# Replacing side chains in a minibinder against ThiS

Our target is the thiamine biosynthesis protein ThiS, from Bacillota.

Target sequence: MKVQVYPPPFAKLKDLDEDGMLILEAGATLYTVYRRLWIPLALQPLVICNVNYERVKMKTRLRDGDIISFILPLAGG

Starting minibinder: ETLADRLRLSLGTFIVAMRAMEGESKEAQLKALRRESQHFRNEANHYLAKTDDPELKREIRRVLAIMEATAAAFLEEIEAQ

A model of the two together, with the target as the first chain:
Amino acid sequence: MKVQVYPPPFAKLKDLDEDGMLILEAGATLYTVYRRLWIPLALQPLVICNVNYERVKMKTRLRDGDIISFILPLAGG
Amino acid sequence: ETLADRLRLSLGTFIVAMRAMEGESKEAQLKALRRESQHFRNEANHYLAKTDDPELKREIRRVLAIMEATAAAFLEEIEAQ
């Protein structure tokens, strides 16, 4: 399956295509995306992750066409 | 935390994402600007659909207008390269 990813700036991008798409195995969860982007456990509290514009848990299963985005909650606003 | 507060965090994220594209090709920067701007609009519209509070809707629309102005400024900067 494919998901669209808007990664945080510190992520490793080698598994994303030029349009930000990531190929995942069936049954993949949000945790799978964190691992594929090489987001260290220590940095996980620095981001909020949305699936289809909703805040979800790490164990959330993903579906083809899901949109994964990372929001930086530090005082950017 | 309100939906407008969440959208303000996404505005900061938008700015960081575009600044991270500094030094990339003009084409890559334009593609990122279009992609990130559309993502932000979709998020804002999702939040507008989640509430019937007119004050919150106005606040969400105001943040969206700020993003659109910011995107226009990035576009001018990129096109000047």

All the structures here are generated by a model, and every effect on binding is predicted from them rather than measured.

## H to A at position 46

We begin in the binder's second helix, where H46 rests against target Y53 and hydrogen-bonds to target E54. The binder bearing alanine here is predicted to stick worse than the starting design, which remains the running best. The model cannot place the variant reliably, but alanine is probably too short to supply either interaction.

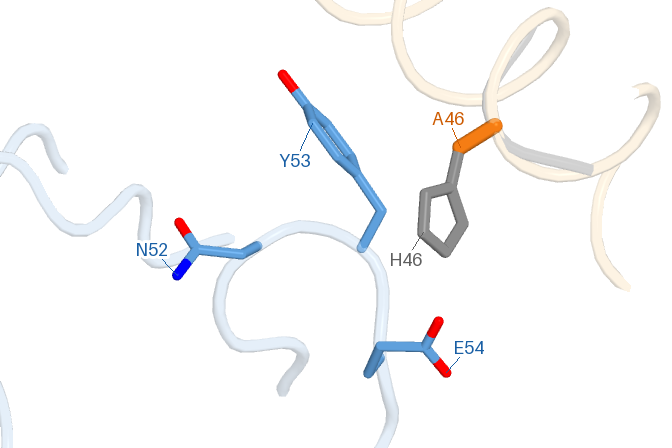
H to A at position 46, overlaid on the earlier pose, with the old side chain gray, the new one orange, and target N52, Y53 and E54 blue. These views use one predicted model apiece and draw its polar contacts as dashes; a bond that most other predictions lack is treated as absent in the text.

## H to L at position 39

On the same helix, H39 nestles among target Y6, Y53 and S69. With leucine, the modelled complex seems more loosely bound, so we keep histidine. No dependable pose emerges, though a flat, polar ring plausibly suits these hydroxyl-bearing neighbours better than a branched hydrocarbon.

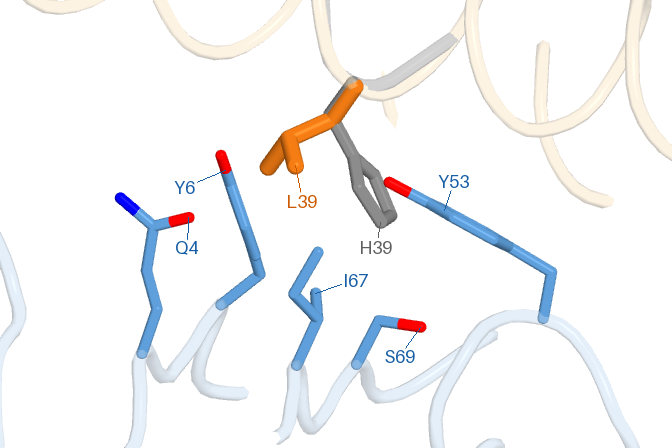
H to L at position 39, overlaid on the earlier pose, near target Y6, Y53 and S69.

## R to L at position 8

Now leucine replaces R8, a first-helix residue with no lasting contact with the target. What follows for predicted binding is impairment, and arginine stays. The variant's placement is uncertain, and the contacts offer no explanation.

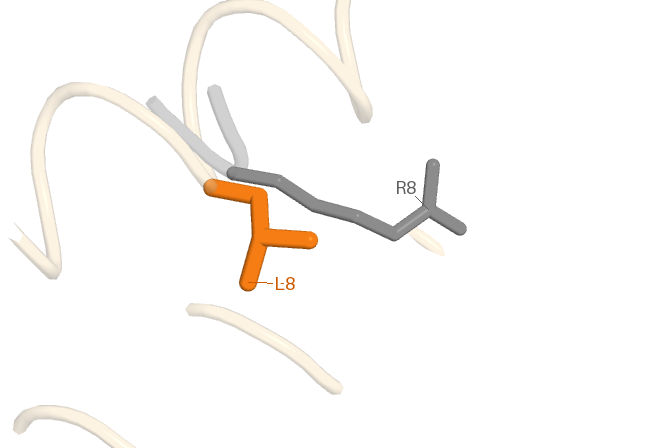
R to L at position 8, with no target residue near enough to draw.

## H to Y at position 46

Back at H46, beside target Y53 and E54, we try tyrosine. In the prediction, this replacement appears to boost binding, and it becomes the running best. Y46 keeps the hydrogen bond to E54 and now lies against both target residues. The larger ring likely adds contact while still offering a polar group.

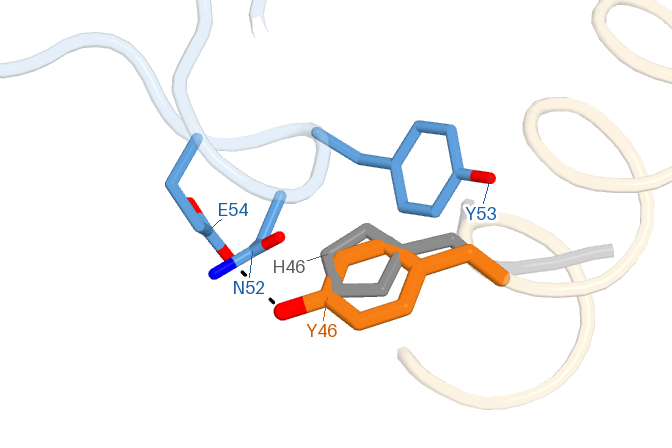
H to Y at position 46, with target N52, Y53 and E54.

## E to Y at position 1

In the loop that starts the binder, E1 forms a salt bridge with target R55. The binder bearing tyrosine is expected to hold less well than the running best, so we set it aside. We have no trustworthy pose, but losing the negative charge opposite arginine is a reasonable explanation.

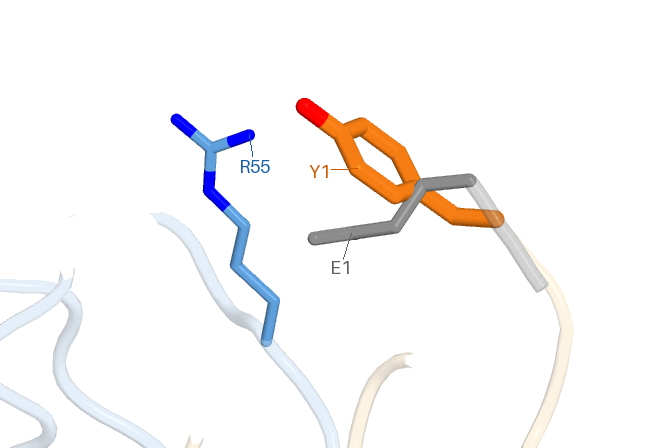
E to Y at position 1, with target R55.

## R to Y at position 35

R35, in the binder's second helix, hydrogen-bonds to the backbone of target V5 and D19 and leans on target Y6. With tyrosine, the computed complex seems far more loosely bound, and we retain arginine. The model finds no convincing arrangement. Presumably one hydroxyl on a rigid ring cannot replace several hydrogen-bond donors on a flexible arm.

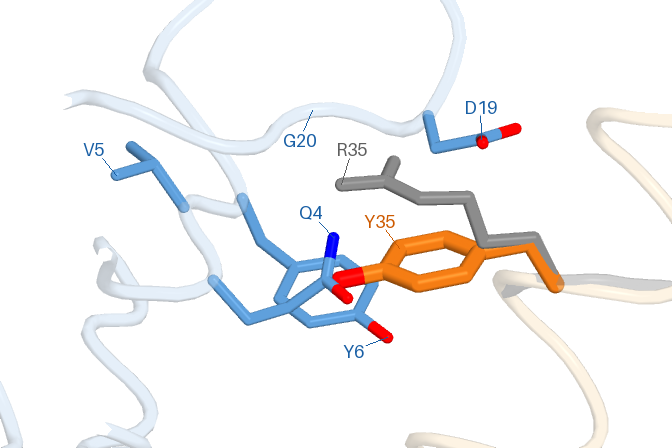
R to Y at position 35, overlaid on the earlier pose, near target V5, Y6 and D19.

## E to W at position 1

This trial puts tryptophan in place of binder E1, the partner of target R55. The predicted consequence is weaker binding, so the running best stands. Again the pose is unresolved, and again the missing charge is the likely cause.

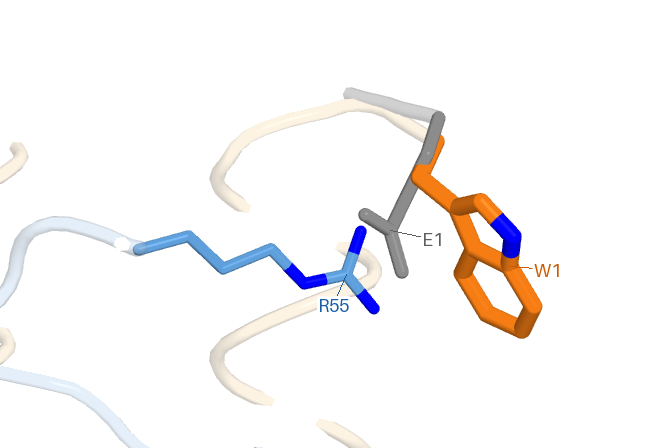
E to W at position 1, with target R55.

## E to W at position 36

E36, in the binder's second helix, only grazes target Y6. By the calculation, tryptophan here appears to boost binding greatly, and we carry it forward with Y46.

W36 settles against target Y6 and P7. Compared with the previous running best, binder R35 also gains packing against target D19, and binder N42 against target Y53. A broad indole is well suited to tyrosine and proline rings, so it probably covers an underused surface and may steady the rest of the helix.

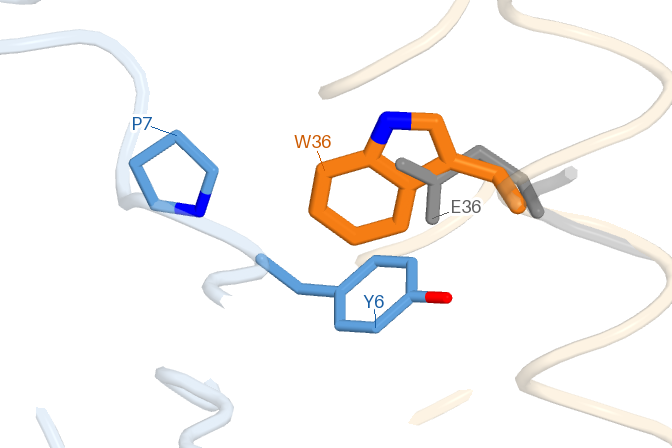
E to W at position 36, with target Y6 and P7.

## S to Y at position 10

In the first helix, S10 just brushes target I71. The binder bearing tyrosine is predicted to stick far worse than the running best, so serine stays. Y10 does press against I71, but binder W36 loses target P7. Perhaps the ring is too bulky here and shifts the binder. Notice that a light contact need not mean spare room.

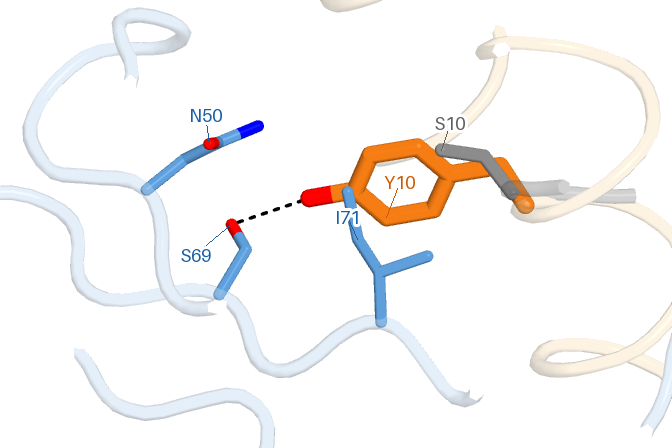
S to Y at position 10, with target N50, S69 and I71.

## E to A at position 43

Binder E43 lies against target Y53 from the second helix. With alanine, the modelled complex seems looser, and we keep glutamate. A43 still touches Y53, while binder T13 loses its packing against target L72. The longer side chain may help seat both helices.

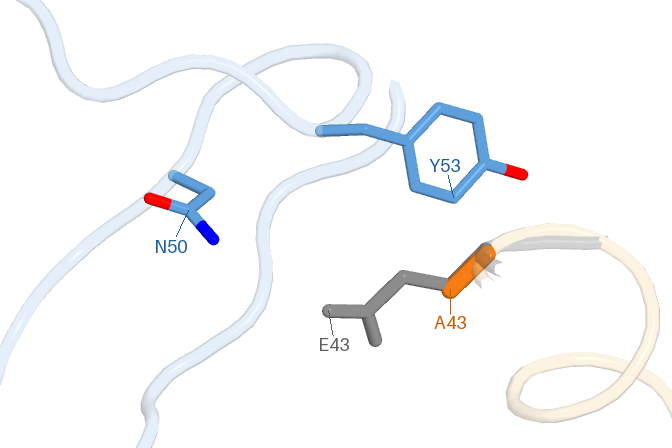
E to A at position 43, with target N50 and Y53.

## Y to V at position 46

Next, valine replaces binder Y46, which covers target Y53 and E54 and hydrogen-bonds to the latter. What follows is a large predicted impairment, so tyrosine remains. V46 reaches only Y53, and binder W36 slips off target P7. Taken with alanine and histidine, this suggests that the position needs both reach and a hydrogen bond to E54.

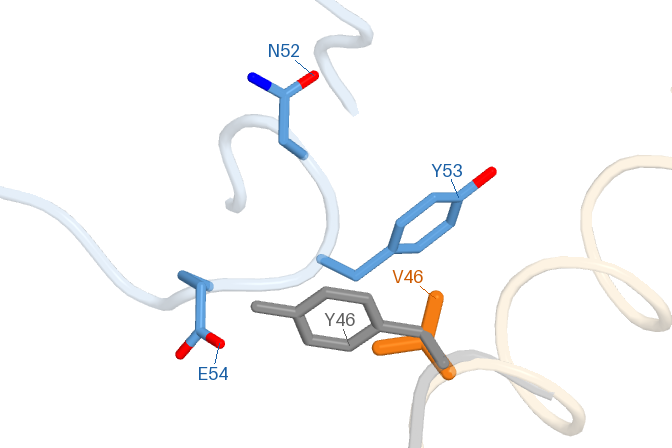
Y to V at position 46, with target N52, Y53 and E54.

## K to R at position 50

Further along the second helix, K50 forms a salt bridge with target E54. In the prediction, arginine appears to be neutral, and the running best keeps lysine. R50 makes no persistent contact with the target, so this bridge may contribute little.

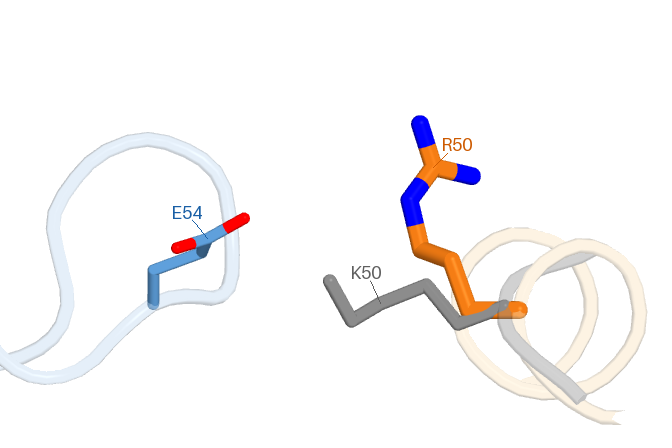
K to R at position 50, with target E54.

## W to F at position 36

Binder W36 spans target Y6 and P7. With phenylalanine there, the binder is expected to stick worse than the running best, and we keep tryptophan. F36 retains Y6 but misses P7, probably because a single ring covers less of the patch.

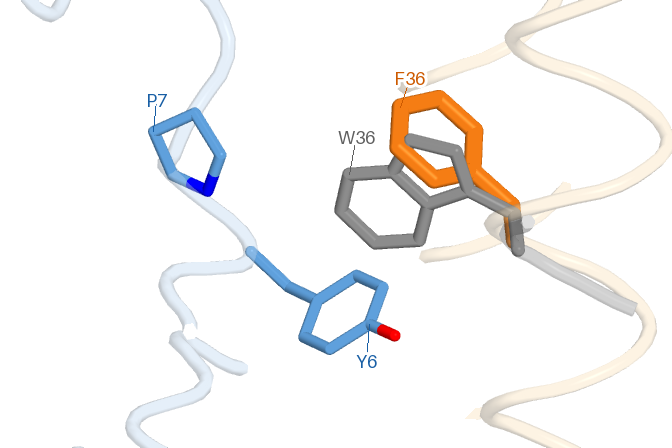
W to F at position 36, with target Y6 and P7.

## E to K at position 43

Here we reverse the charge of binder E43, which sits against target Y53. With lysine, the computed complex seems much more loosely bound, and the replacement is dropped. K43 still meets Y53, but binder N42 no longer does, and binder T13 loses its packing on target L72. Since removing the charge hurts and reversing it hurts more, a negative charge seems preferred, although the contacts reveal no charged partner.

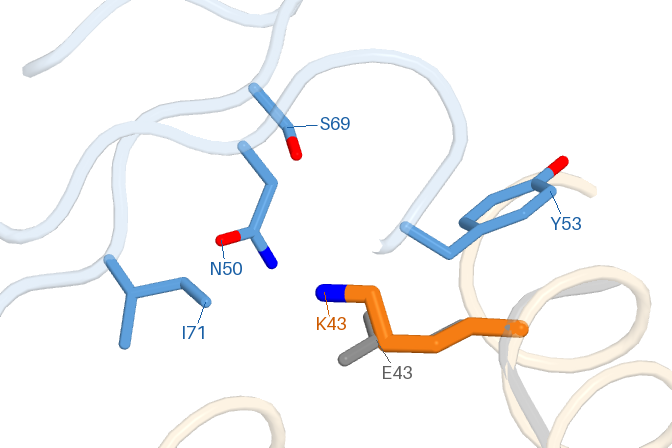
E to K at position 43, with target N50, Y53, S69 and I71.

## I to M at position 60

Over in the third helix, methionine replaces I60, which has no regular contact with the target. The predicted result is no net effect on binding, so isoleucine stays. M60 does not engage the target either. Binder W36 loses target P7 here too, which warns us against explaining other outcomes by that contact alone.

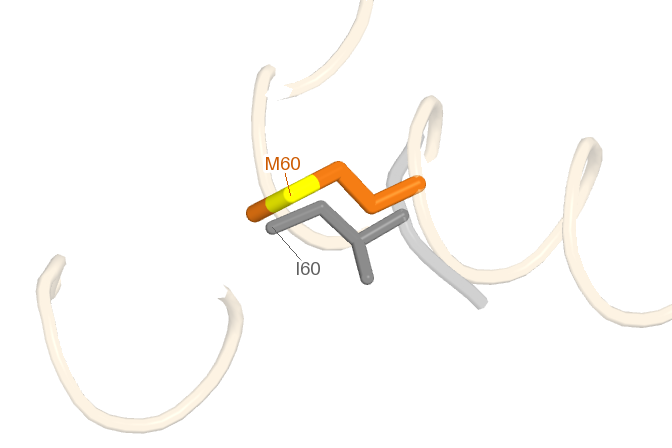
I to M at position 60, with no target residue near enough to draw.

## K to W at position 31

K31, in the binder's second helix, forms salt bridges with target E18 and D19 and hydrogen-bonds to the E18 backbone. By the calculation, tryptophan appears to leave binding about the same, and we stay with lysine.

W31 rests on target D19. Binder R35 gives up its packing there and gains packing and a backbone hydrogen bond at target G20, while binder W36 loses target P7. The gains and losses may roughly cancel.

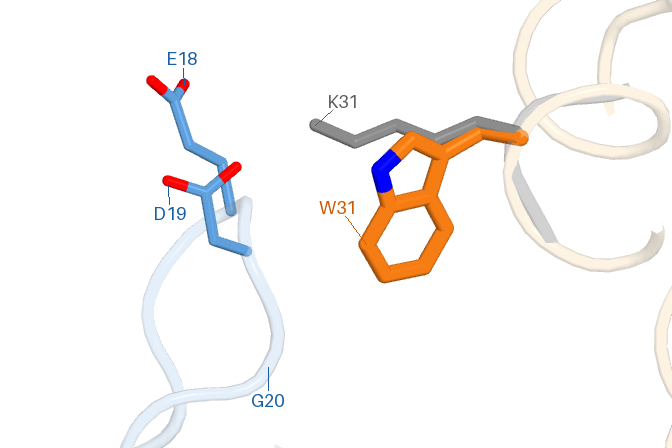
K to W at position 31, with target E18, D19 and G20.

## E to P at position 1

We return to binder E1 and its salt bridge with target R55. The binder bearing proline is predicted to hold more weakly than the running best, so glutamate remains. P1 has no stable target contact. Like tyrosine and tryptophan, it lacks the negative charge, which is the simplest reading of all three results.

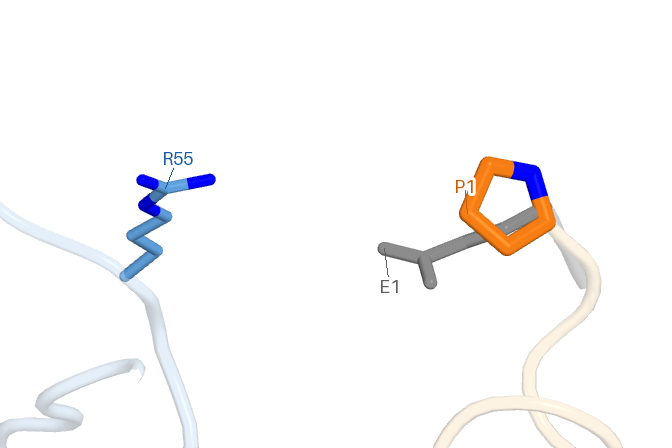
E to P at position 1, with target R55.

## H to M at position 39

Binder H39 sits among target Y6, Y53 and S69. With methionine, the modelled complex seems less tightly bound, and histidine is kept. M39 touches the same three residues, though binder W36 loses target P7. As with leucine, histidine's shape or polarity may be what is missing.

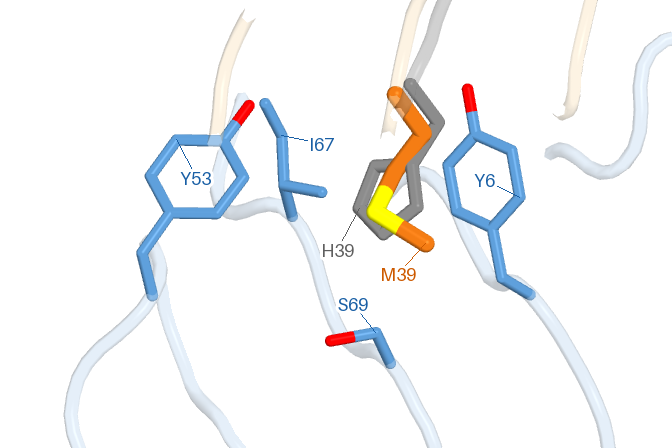
H to M at position 39, with target Y6, Y53, I67 and S69.

## The resulting design

The overall best carries H to Y at position 46 and E to W at position 36. It is predicted to bind far better than the starting design, and its interface is modelled with confidence.

Final sequence: ETLADRLRLSLGTFIVAMRAMEGESKEAQLKALRRWSQHFRNEANYYLAKTDDPELKREIRRVLAIMEATAAAFLEEIEAQ

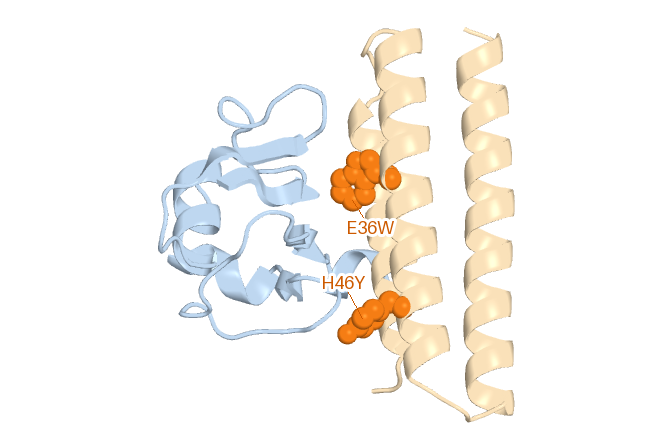
The whole final complex, with the target pale blue, the binder pale orange, and the replaced side chains W36 and Y46 as orange spheres.

So what does ThiS want from a binder? The predictions favor a second helix built around target Y6 and Y53. Near Y6, they favor arginine at binder position 35 for backbone hydrogen bonds and a broad aromatic at 36, with histidine at 39 bridging the two tyrosines. Near Y53, they favor glutamate at 43 and a long, hydrogen-bonding ring at 46 that reaches target E54. At position 1, they favor a negative charge facing target R55.

Binder L9, T13 and V16 add contacts along target I71 to G76, and binder N42 meets target Y53, but these positions go untested. Positions 31, 50 and 60 each tolerate the one replacement tried.

The predictions argue against tyrosine at 10 or 35, leucine at 8, nonpolar chains at 39, smaller side chains at 36 or 46, and losing the acid at 1 or 43, above all for a positive charge at 43.